# Side-chain changes in a nanobody against a DUF3168 protein

The target was a DUF3168 domain-containing protein from Actinomycetes.

Target sequence: MSESIPLLEHLTTTCEKLGLPVRVGLFTETPLPEAFVVLTPLVDTLALYGDNTPGAQIEEARLSLYARGNYLPLRDQLTAALLAGGVTITARSYIGFEDETSYHHYAIDTQTHHTL

Starting nanobody sequence: EVQLLESGGGEVQPGGSLRLSCAASGFPFSAYPMSWYRQAPGKQREWVSTIYVTGRTDYAESVKGRFTISRDNAKNTLYLQMSSLRAEDTAVYYCATIIPKLSKDYVEATEYWGQGTLVTVKP

The predicted pose of the binder on its target:
């Protein structure tokens, strides 16, 4: 059974419901929020084919949570919301601490069950 | 500084095999998906294969069953085992990844590419 809502749209909606600012690929704001999310498509990340491909959908994406301070409650809230929305979580990783800006970077890798 | 360095390219007969390597440094290699791309003369760069953090793999239809992507996280090295090579596989092969780069006022998913390694399949 195919997904009726693209993965990136679903992830964006989930973040917005939690009050987390979210963008795909590029997040710009002055100053950056205390917590926010950047989405990176993993299947379609580095290439475009030379024509429009009807029905192409992003099957996997990385959600990068950036948060100052104690990121663990946000990580847990986001994980629970994703699971409640039927998103498959394939991996979770602490990426690191950004020294100059004091953001923790935590990644959640997600997918849909199948492409149509 | 993120660096990707491909090696293992060369000249091969049709039906032959090669193994490409990509040495990675400057980022937590095991935490990022890694990809191979290729560019034949006069053509646009095209996606070949991706290996994800979990070890799951994906392939372009044109290479399925002939190419195998793998990674060695202990050596920070990405591999592409190519077999049953054909003339249309002649290309410069690149390893690549996307890493979000945080600056004062933005985060940008930034593409990183190696310099490429040439694979030539003789006519």
């Amino acid at each position: 059974m195919s997904e009726s809502i693209p993965l990136l749209e679903h992830l964006t909606t989930t973040c917005e419901k939690l009050g987390l600012p979210v963008r795909v690929g590029l997040f710009t704001e002055t100053p950056l929020p205390e917590a926010f999310v950047v989405l990176t498509p993993l299947v379609d990340t580095l290439a475009l084919y030379g024509d429009n491909t009807p029905g192409a959908q992003i099957e996997e994406a990385r959600l990068s949570l950036y948060a100052r301070g104690n990121y663990l409650p946000l990580r847990d809230q986001l994980t629970a919301a994703l699971l409640a929305g039927g998103v498959t979580i394939t991996a979770r990783s602490y990426i690191g601490f950004e020294d100059e800006t004091s953001y923790h970077h935590y990644a959640i890798d997600t997918q849909t069950h199948h492409t149509l | 500084e993120v660096q990707l360095l491909e090696s293992g390219g060369g000249e091969v007969q049709p039906g032959g095999s090669l193994r490409l390597s990509c040495a990675a440094s400057g980022f937590p290699f095991s935490a990022y998906p890694m990809s191979w791309y290729r560019q034949a003369p006069g053509k646009q760069r095209e996606w070949v294969s991706t290996i994800y953090v979990t070890g799951r793999t994906d392939y372009a239809e044109s290479v399925k069953g002939r190419f195998t992507i793998s990674r060695d996280n202990a050596k920070n090295t990405l591999y592409l085992q190519m077999s049953s090579l054909r003339a249309e596989d002649t290309a410069v092969y690149y390893c690549a990844t996307i890493i979000p780069k945080l600056s004062k006022d933005y985060v940008e998913a930034t593409e990183y590419w190696g310099q490429g390694t040439l694979v030539t399949v003789k006519p």

All structures and binding effects described here were predicted by computation, and none was measured.

## CDR2 and the surface around target E60

The first trial made the mutation Y52F in the nanobody's CDR2 (residues are numbered sequentially along each chain). Y52 had rested against target L42 and E60. The mutation was predicted to be advantageous, and this design became the parent, the running best on which further mutations were made. F52 kept those contacts and added target V43, which suggests that a ring without the hydroxyl better suited this partly nonpolar patch.

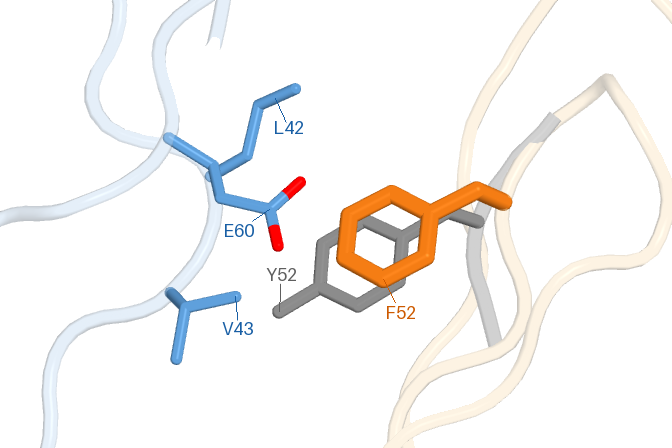
Y52F beside target L42, V43 and E60, with the old side chain in gray, the new one in orange and target residues in blue. These views use one predicted model apiece and draw its polar contacts as dashes; the discussion ignores those that don't recur across predictions.

F52I exchanged the ring lying against target L42, V43 and E60 for a branched aliphatic side chain. Predicted binding was far weaker, and F52 stayed. The complex could not be modelled reliably, but isoleucine may have been a poor substitute for the ring's reach and flat face.

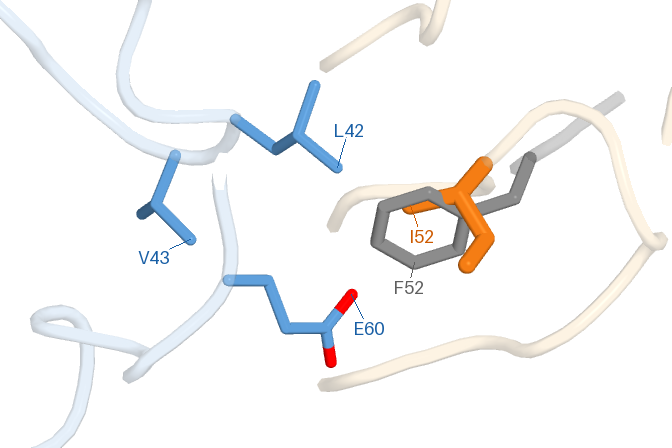
F52I with target L42, V43 and E60.

## CDR3 along the target's loop, and CDR2 beside its strands

D105Q altered a CDR3 aspartate that lay against target T30 and shared a backbone hydrogen bond with target E29. The mutation was predicted to be highly damaging. Q105 hydrogen-bonded to target T30, but the backbone bond disappeared, as did the contacts of binder W47 with target V43 and binder Y106 with target L26. The new bond apparently could not offset these wider losses.

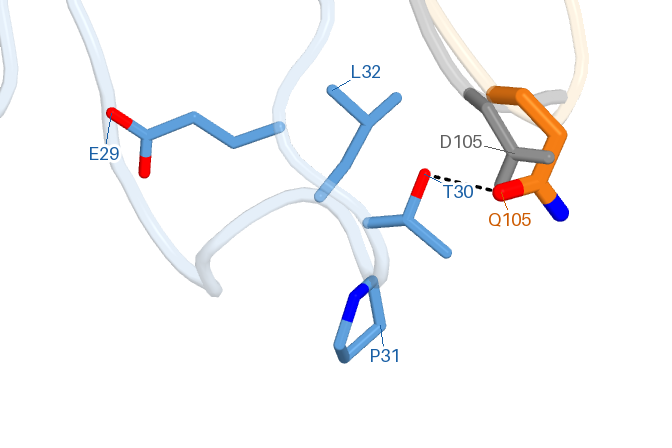
D105Q with target E29, T30, P31 and L32.

V107L lengthened a CDR3 side chain nestled among target F36, V38 and Y66, at a position whose backbone paired with that of target F27. The modelled interaction became much weaker. No dependable bound structure emerged, although a plausible explanation is that this hydrophobic site fitted valine too closely to accept leucine.

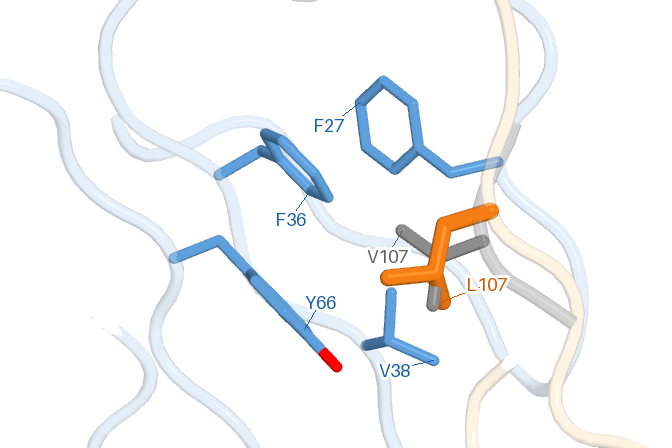
V107L among target F27, F36, V38 and Y66.

Back in CDR2, F52H put a smaller, polar ring where phenylalanine touched target L42, V43 and E60. This variant was predicted to bind more weakly than the parent. H52 formed a hydrogen bond to target E60 but gave up the packing. Taken with tyrosine and isoleucine, it suggested a preference for a side chain both aromatic and nonpolar.

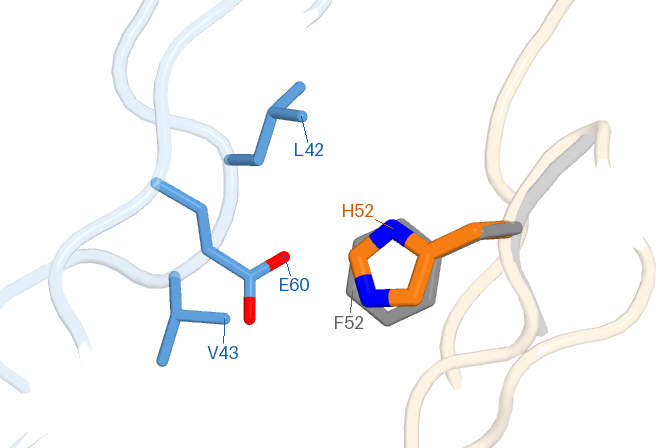
F52H with target L42, V43 and E60.

D105R reversed the charge of the CDR3 residue that met target E29 and T30. Predicted binding fell sharply. Arginine might seem a natural partner for target E29, yet it only grazed target F27 through T30 and L32, without a salt bridge or the backbone bond. An opposite charge nearby probably offers little unless the geometry also fits.

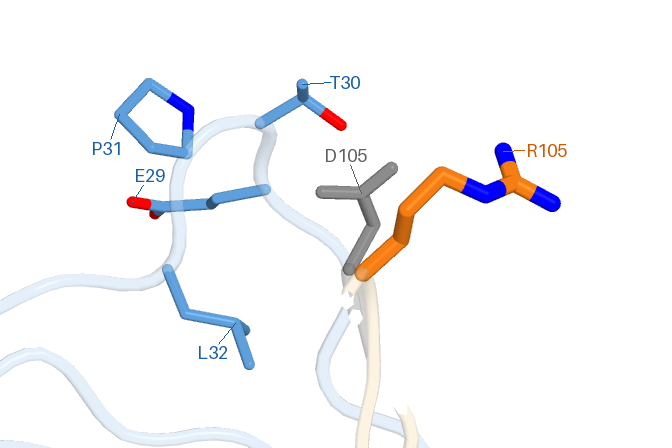
D105R with target E29, T30, P31 and L32.

A109L enlarged a CDR3 alanine that sat against target G25 and was hydrogen-bonded to it backbone to backbone. The mutation was predicted to be deleterious. L109 preserved these interactions and also reached target T40, so the contacts alone did not explain the result.

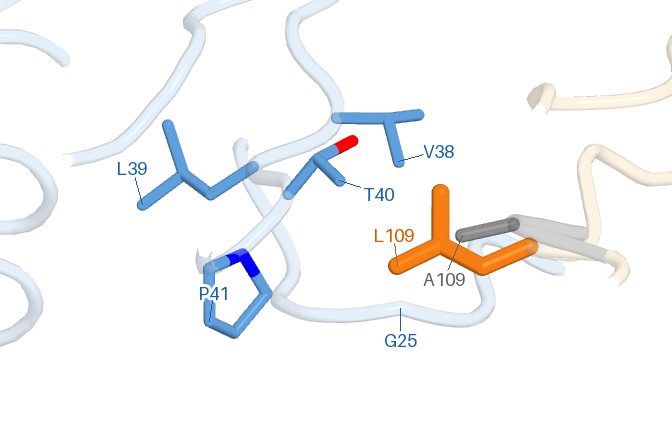
A109L near target G25, V38, L39, T40 and P41.

R56Y replaced the CDR2 arginine that formed a salt bridge with target E60. The variant was predicted to bind far more weakly, and its placement on the target was uncertain. Tyrosine cannot supply a positive charge, so loss of the ion pair was a likely cause.

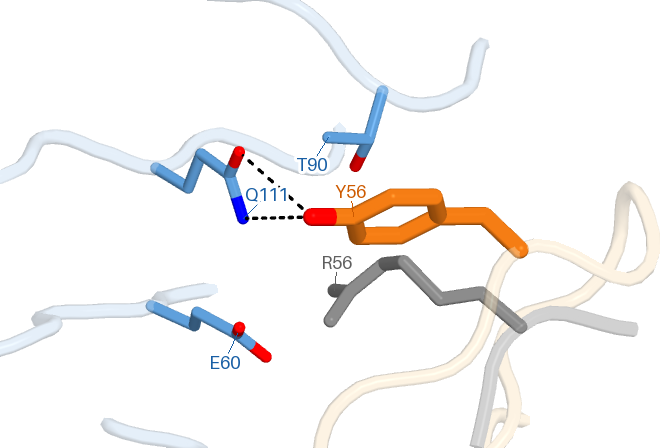
R56Y with target E60, T90 and Q111.

D105Y introduced an aromatic ring at the CDR3 position adjoining target E29 and T30. The modelled interaction weakened, though less than with glutamine or arginine. Y105 retained both the backbone bond to target E29 and the contact with target T30, which may have limited the harm. Why it still trailed aspartate was not evident from the contacts.

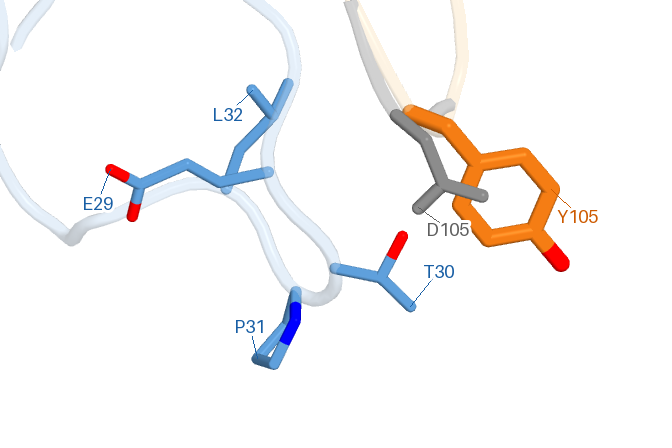
D105Y with target E29, T30, P31 and L32.

## The CDR3 tip and the interface margins

S103P changed a CDR3 serine that only brushed target L32 and T101. The mutation was predicted to be severely deleterious, and no trustworthy binding arrangement was found. Proline restricts the backbone and removes its amide hydrogen, so it may have disturbed the loop shape that presented neighboring residues to the target.

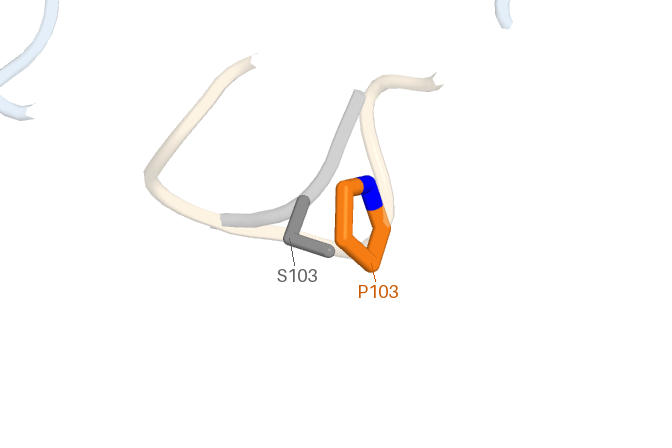
S103P, with no target residue close enough to be drawn.

V53T swapped a methyl group for a hydroxyl in CDR2, where valine made glancing contact with target R62, A91 and D109. Predicted binding was weaker. T53 had the same marginal contacts, leaving the cause unclear, though added polarity might have been unfavorable within the nanobody's own loop.

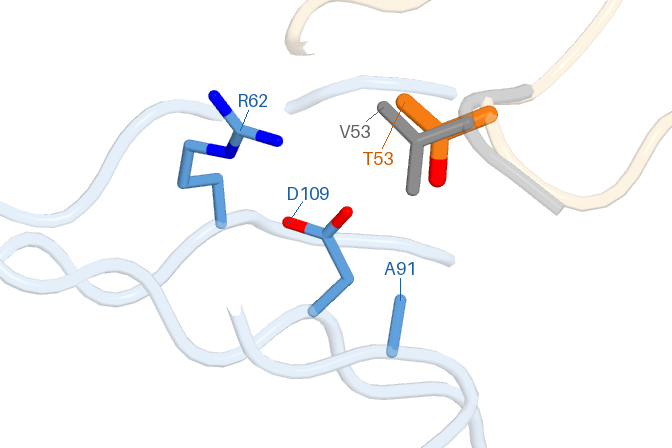
V53T near target R62, A91 and D109.

D105F placed phenylalanine where the parent's aspartate bonded to the backbone of target E29 and touched target T30. The variant was predicted to bind more weakly. Like tyrosine, F105 kept both interactions. Every replacement tried here trailed aspartate, perhaps because its short, charged side chain favored the loop's shape, and those that lost the backbone bond fared worst.

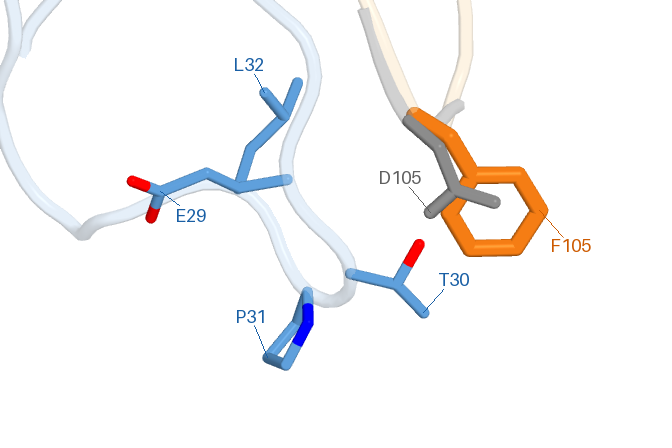
D105F with target E29, T30, P31 and L32.

L102K put a positive charge on a CDR3 position where leucine contacted target Y66, E98, T101 and Y103. The mutation was predicted to be damaging. K102 gained a salt bridge with target E98 but lost its other packing partners, and binder Y106 slipped away from target L26. Nonpolar contact with the target's tyrosines seemed to be worth more than the ion pair.

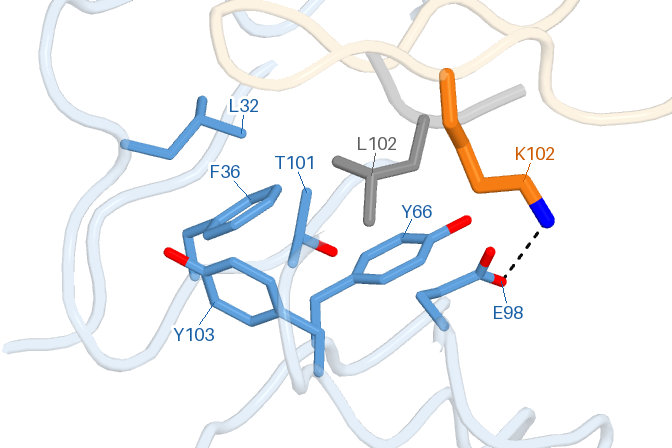
L102K among target L32, F36, Y66, E98, T101 and Y103.

Y106G removed the CDR3 side chain that lay across target L26 and T28. Predicted binding was much weaker, with no reliable model of the complex. Glycine both eliminates the ring's surface and makes the backbone more flexible, and either could have loosened this stretch of CDR3.

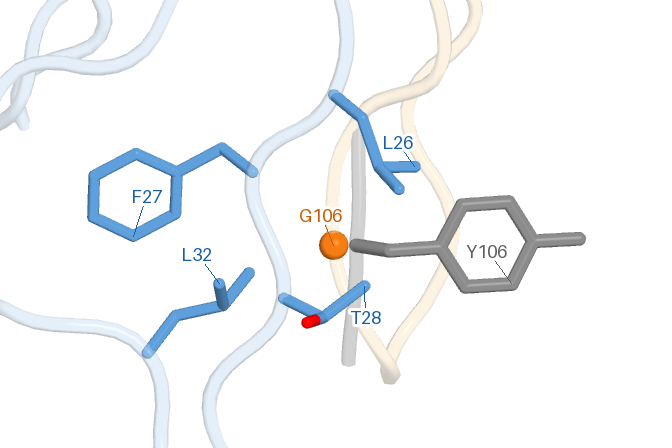
Y106G with target L26, F27, T28 and L32.

S103V set a branched, nonpolar residue in place of the serine that skimmed target L32 and T101. The modelled interaction became far weaker. V103 made no lasting target contact, while binder D105 lost its hold on target E29 and T30, and binder Y106 lost target L26. As with proline, the likely problem was loop conformation, which can depend on a residue that hardly meets the target.

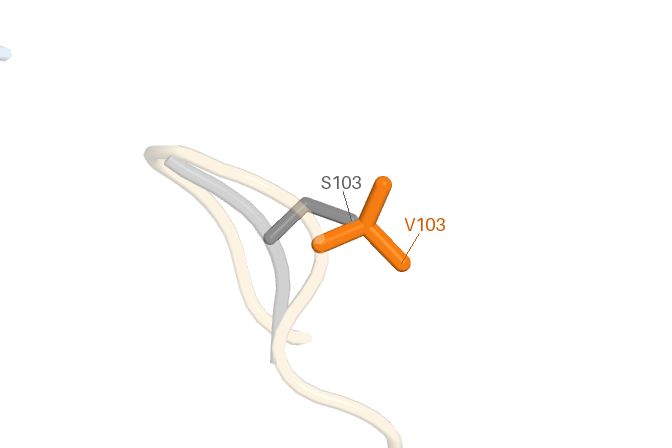
S103V, with no target residue near enough to appear.

T110V replaced a hydroxyl with a methyl group at a CDR3 position with no persistent target contact. The mutation was predicted to be deleterious. V110 did not engage the target either, so any explanation would be indirect, such as a role for the hydroxyl in supporting the loop.

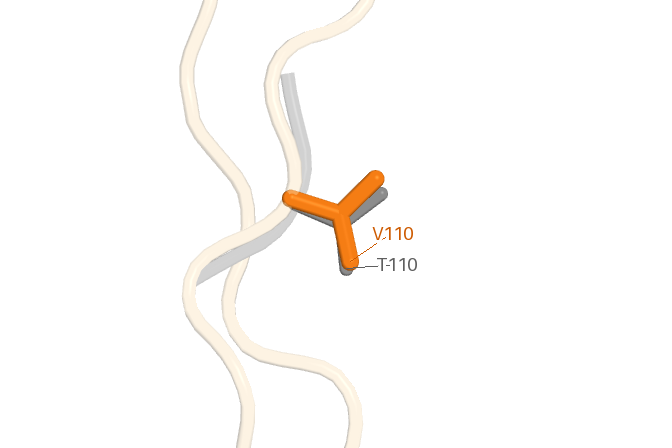
T110V, with no target residue within drawing range.

## CDR3 over the target's strands and adjoining loops

P100D introduced a carboxylate in CDR3, where the parent's proline only lightly touched target T40, S64, Y66 and H105. The variant was predicted to bind much more tightly and became the new parent, carrying both Y52F and P100D.

D100 hydrogen-bonded to target S64, Y66 and H105, and its backbone also bonded to target Y66. Aspartate probably satisfied a cluster of polar groups to which proline's side chain could offer no hydrogen bonds. The gain came even though binder D105 lost its interactions with target E29 and T30, and binder Y106 lost target L26. The same losses had accompanied S103V, but here the new bonds appeared to outweigh them.

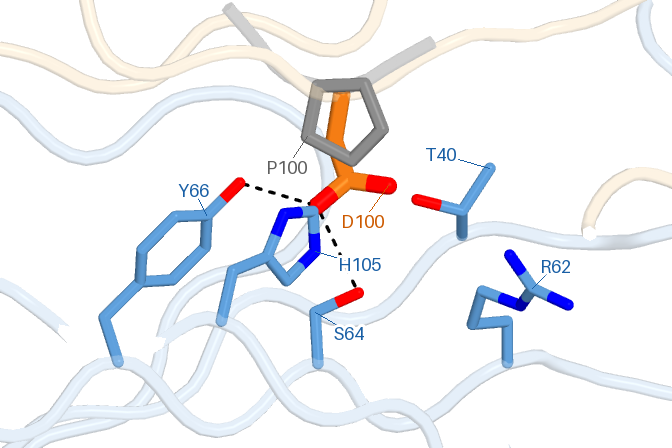
P100D with target T40, R62, S64, Y66 and H105.

K104G removed a CDR3 side chain that made only faint contact with target L32 and T101. The mutation was predicted to be neutral and was not carried forward. G104 stayed just as peripheral, consistent with the lysine contributing little. Target Y66 lost its bond to the backbone of binder D100 and its packing with binder L102, without an evident net cost.

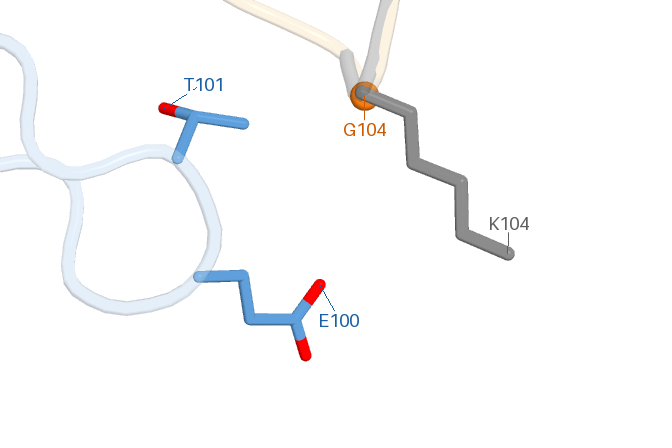
K104G near target E100 and T101.

A109L was then made in the parent containing D100, again replacing the alanine that touched target G25 and paired with its backbone. Predicted binding was weaker. L109 kept those interactions and reached target T40, but binder I98 lost its own contact with target T40, and binder E108 lost target L26. Leucine's bulk may have been awkward in both parents, although only this trial showed neighbors losing contacts.

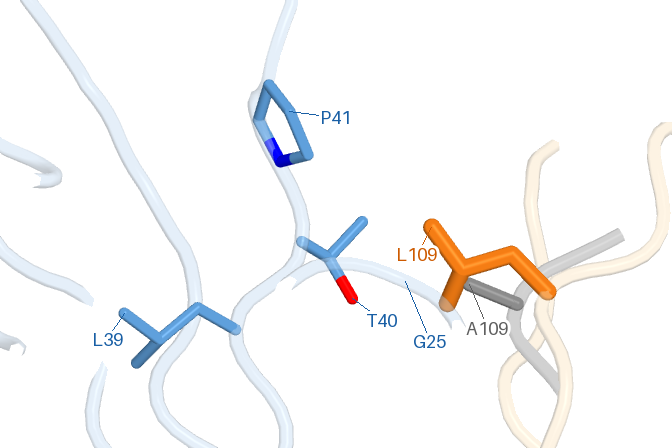
A109L with target G25, L39, T40 and P41.

## The interface as a whole

The best design overall carried Y52F and P100D. It was predicted to bind far more tightly than the starting nanobody, and its interface was modelled with confidence.

Final nanobody sequence: EVQLLESGGGEVQPGGSLRLSCAASGFPFSAYPMSWYRQAPGKQREWVSTIFVTGRTDYAESVKGRFTISRDNAKNTLYLQMSSLRAEDTAVYYCATIIDKLSKDYVEATEYWGQGTLVTVKP

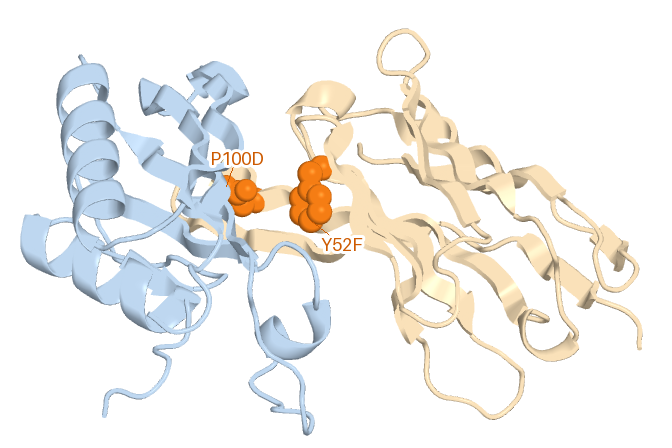
The final complex, with the target in pale blue, the nanobody in pale orange and the side chains from Y52F and P100D as orange spheres.

The predictions favored a binder that met the polar cluster of target S64, Y66 and H105 with aspartate at position 100, the source of the largest gain. Nearby, they favored leucine at binder position 102 against target Y66 and Y103, compact valine at 107 against target F36, V38 and Y66, and tyrosine at 106 over target T28. The backbones of binder V107 and the small A109 paired with target F27 and G25, respectively. In CDR2, the preferred residues were a nonpolar aromatic at 52, beside target V43 and E60, and arginine at 56 for the salt bridge to target E60.

The predictions argued against extra bulk at binder positions 107 and 109, removing the ring at 106, and trading packing for an isolated polar interaction at 52 or 102. They also favored keeping binder V53, S103, D105 and T110, although none had a steady target contact in the final model. Of the peripheral positions tested, only binder 104 was predicted to tolerate its mutation, so sparse contact with this target was a poor guide to which residues were free to change.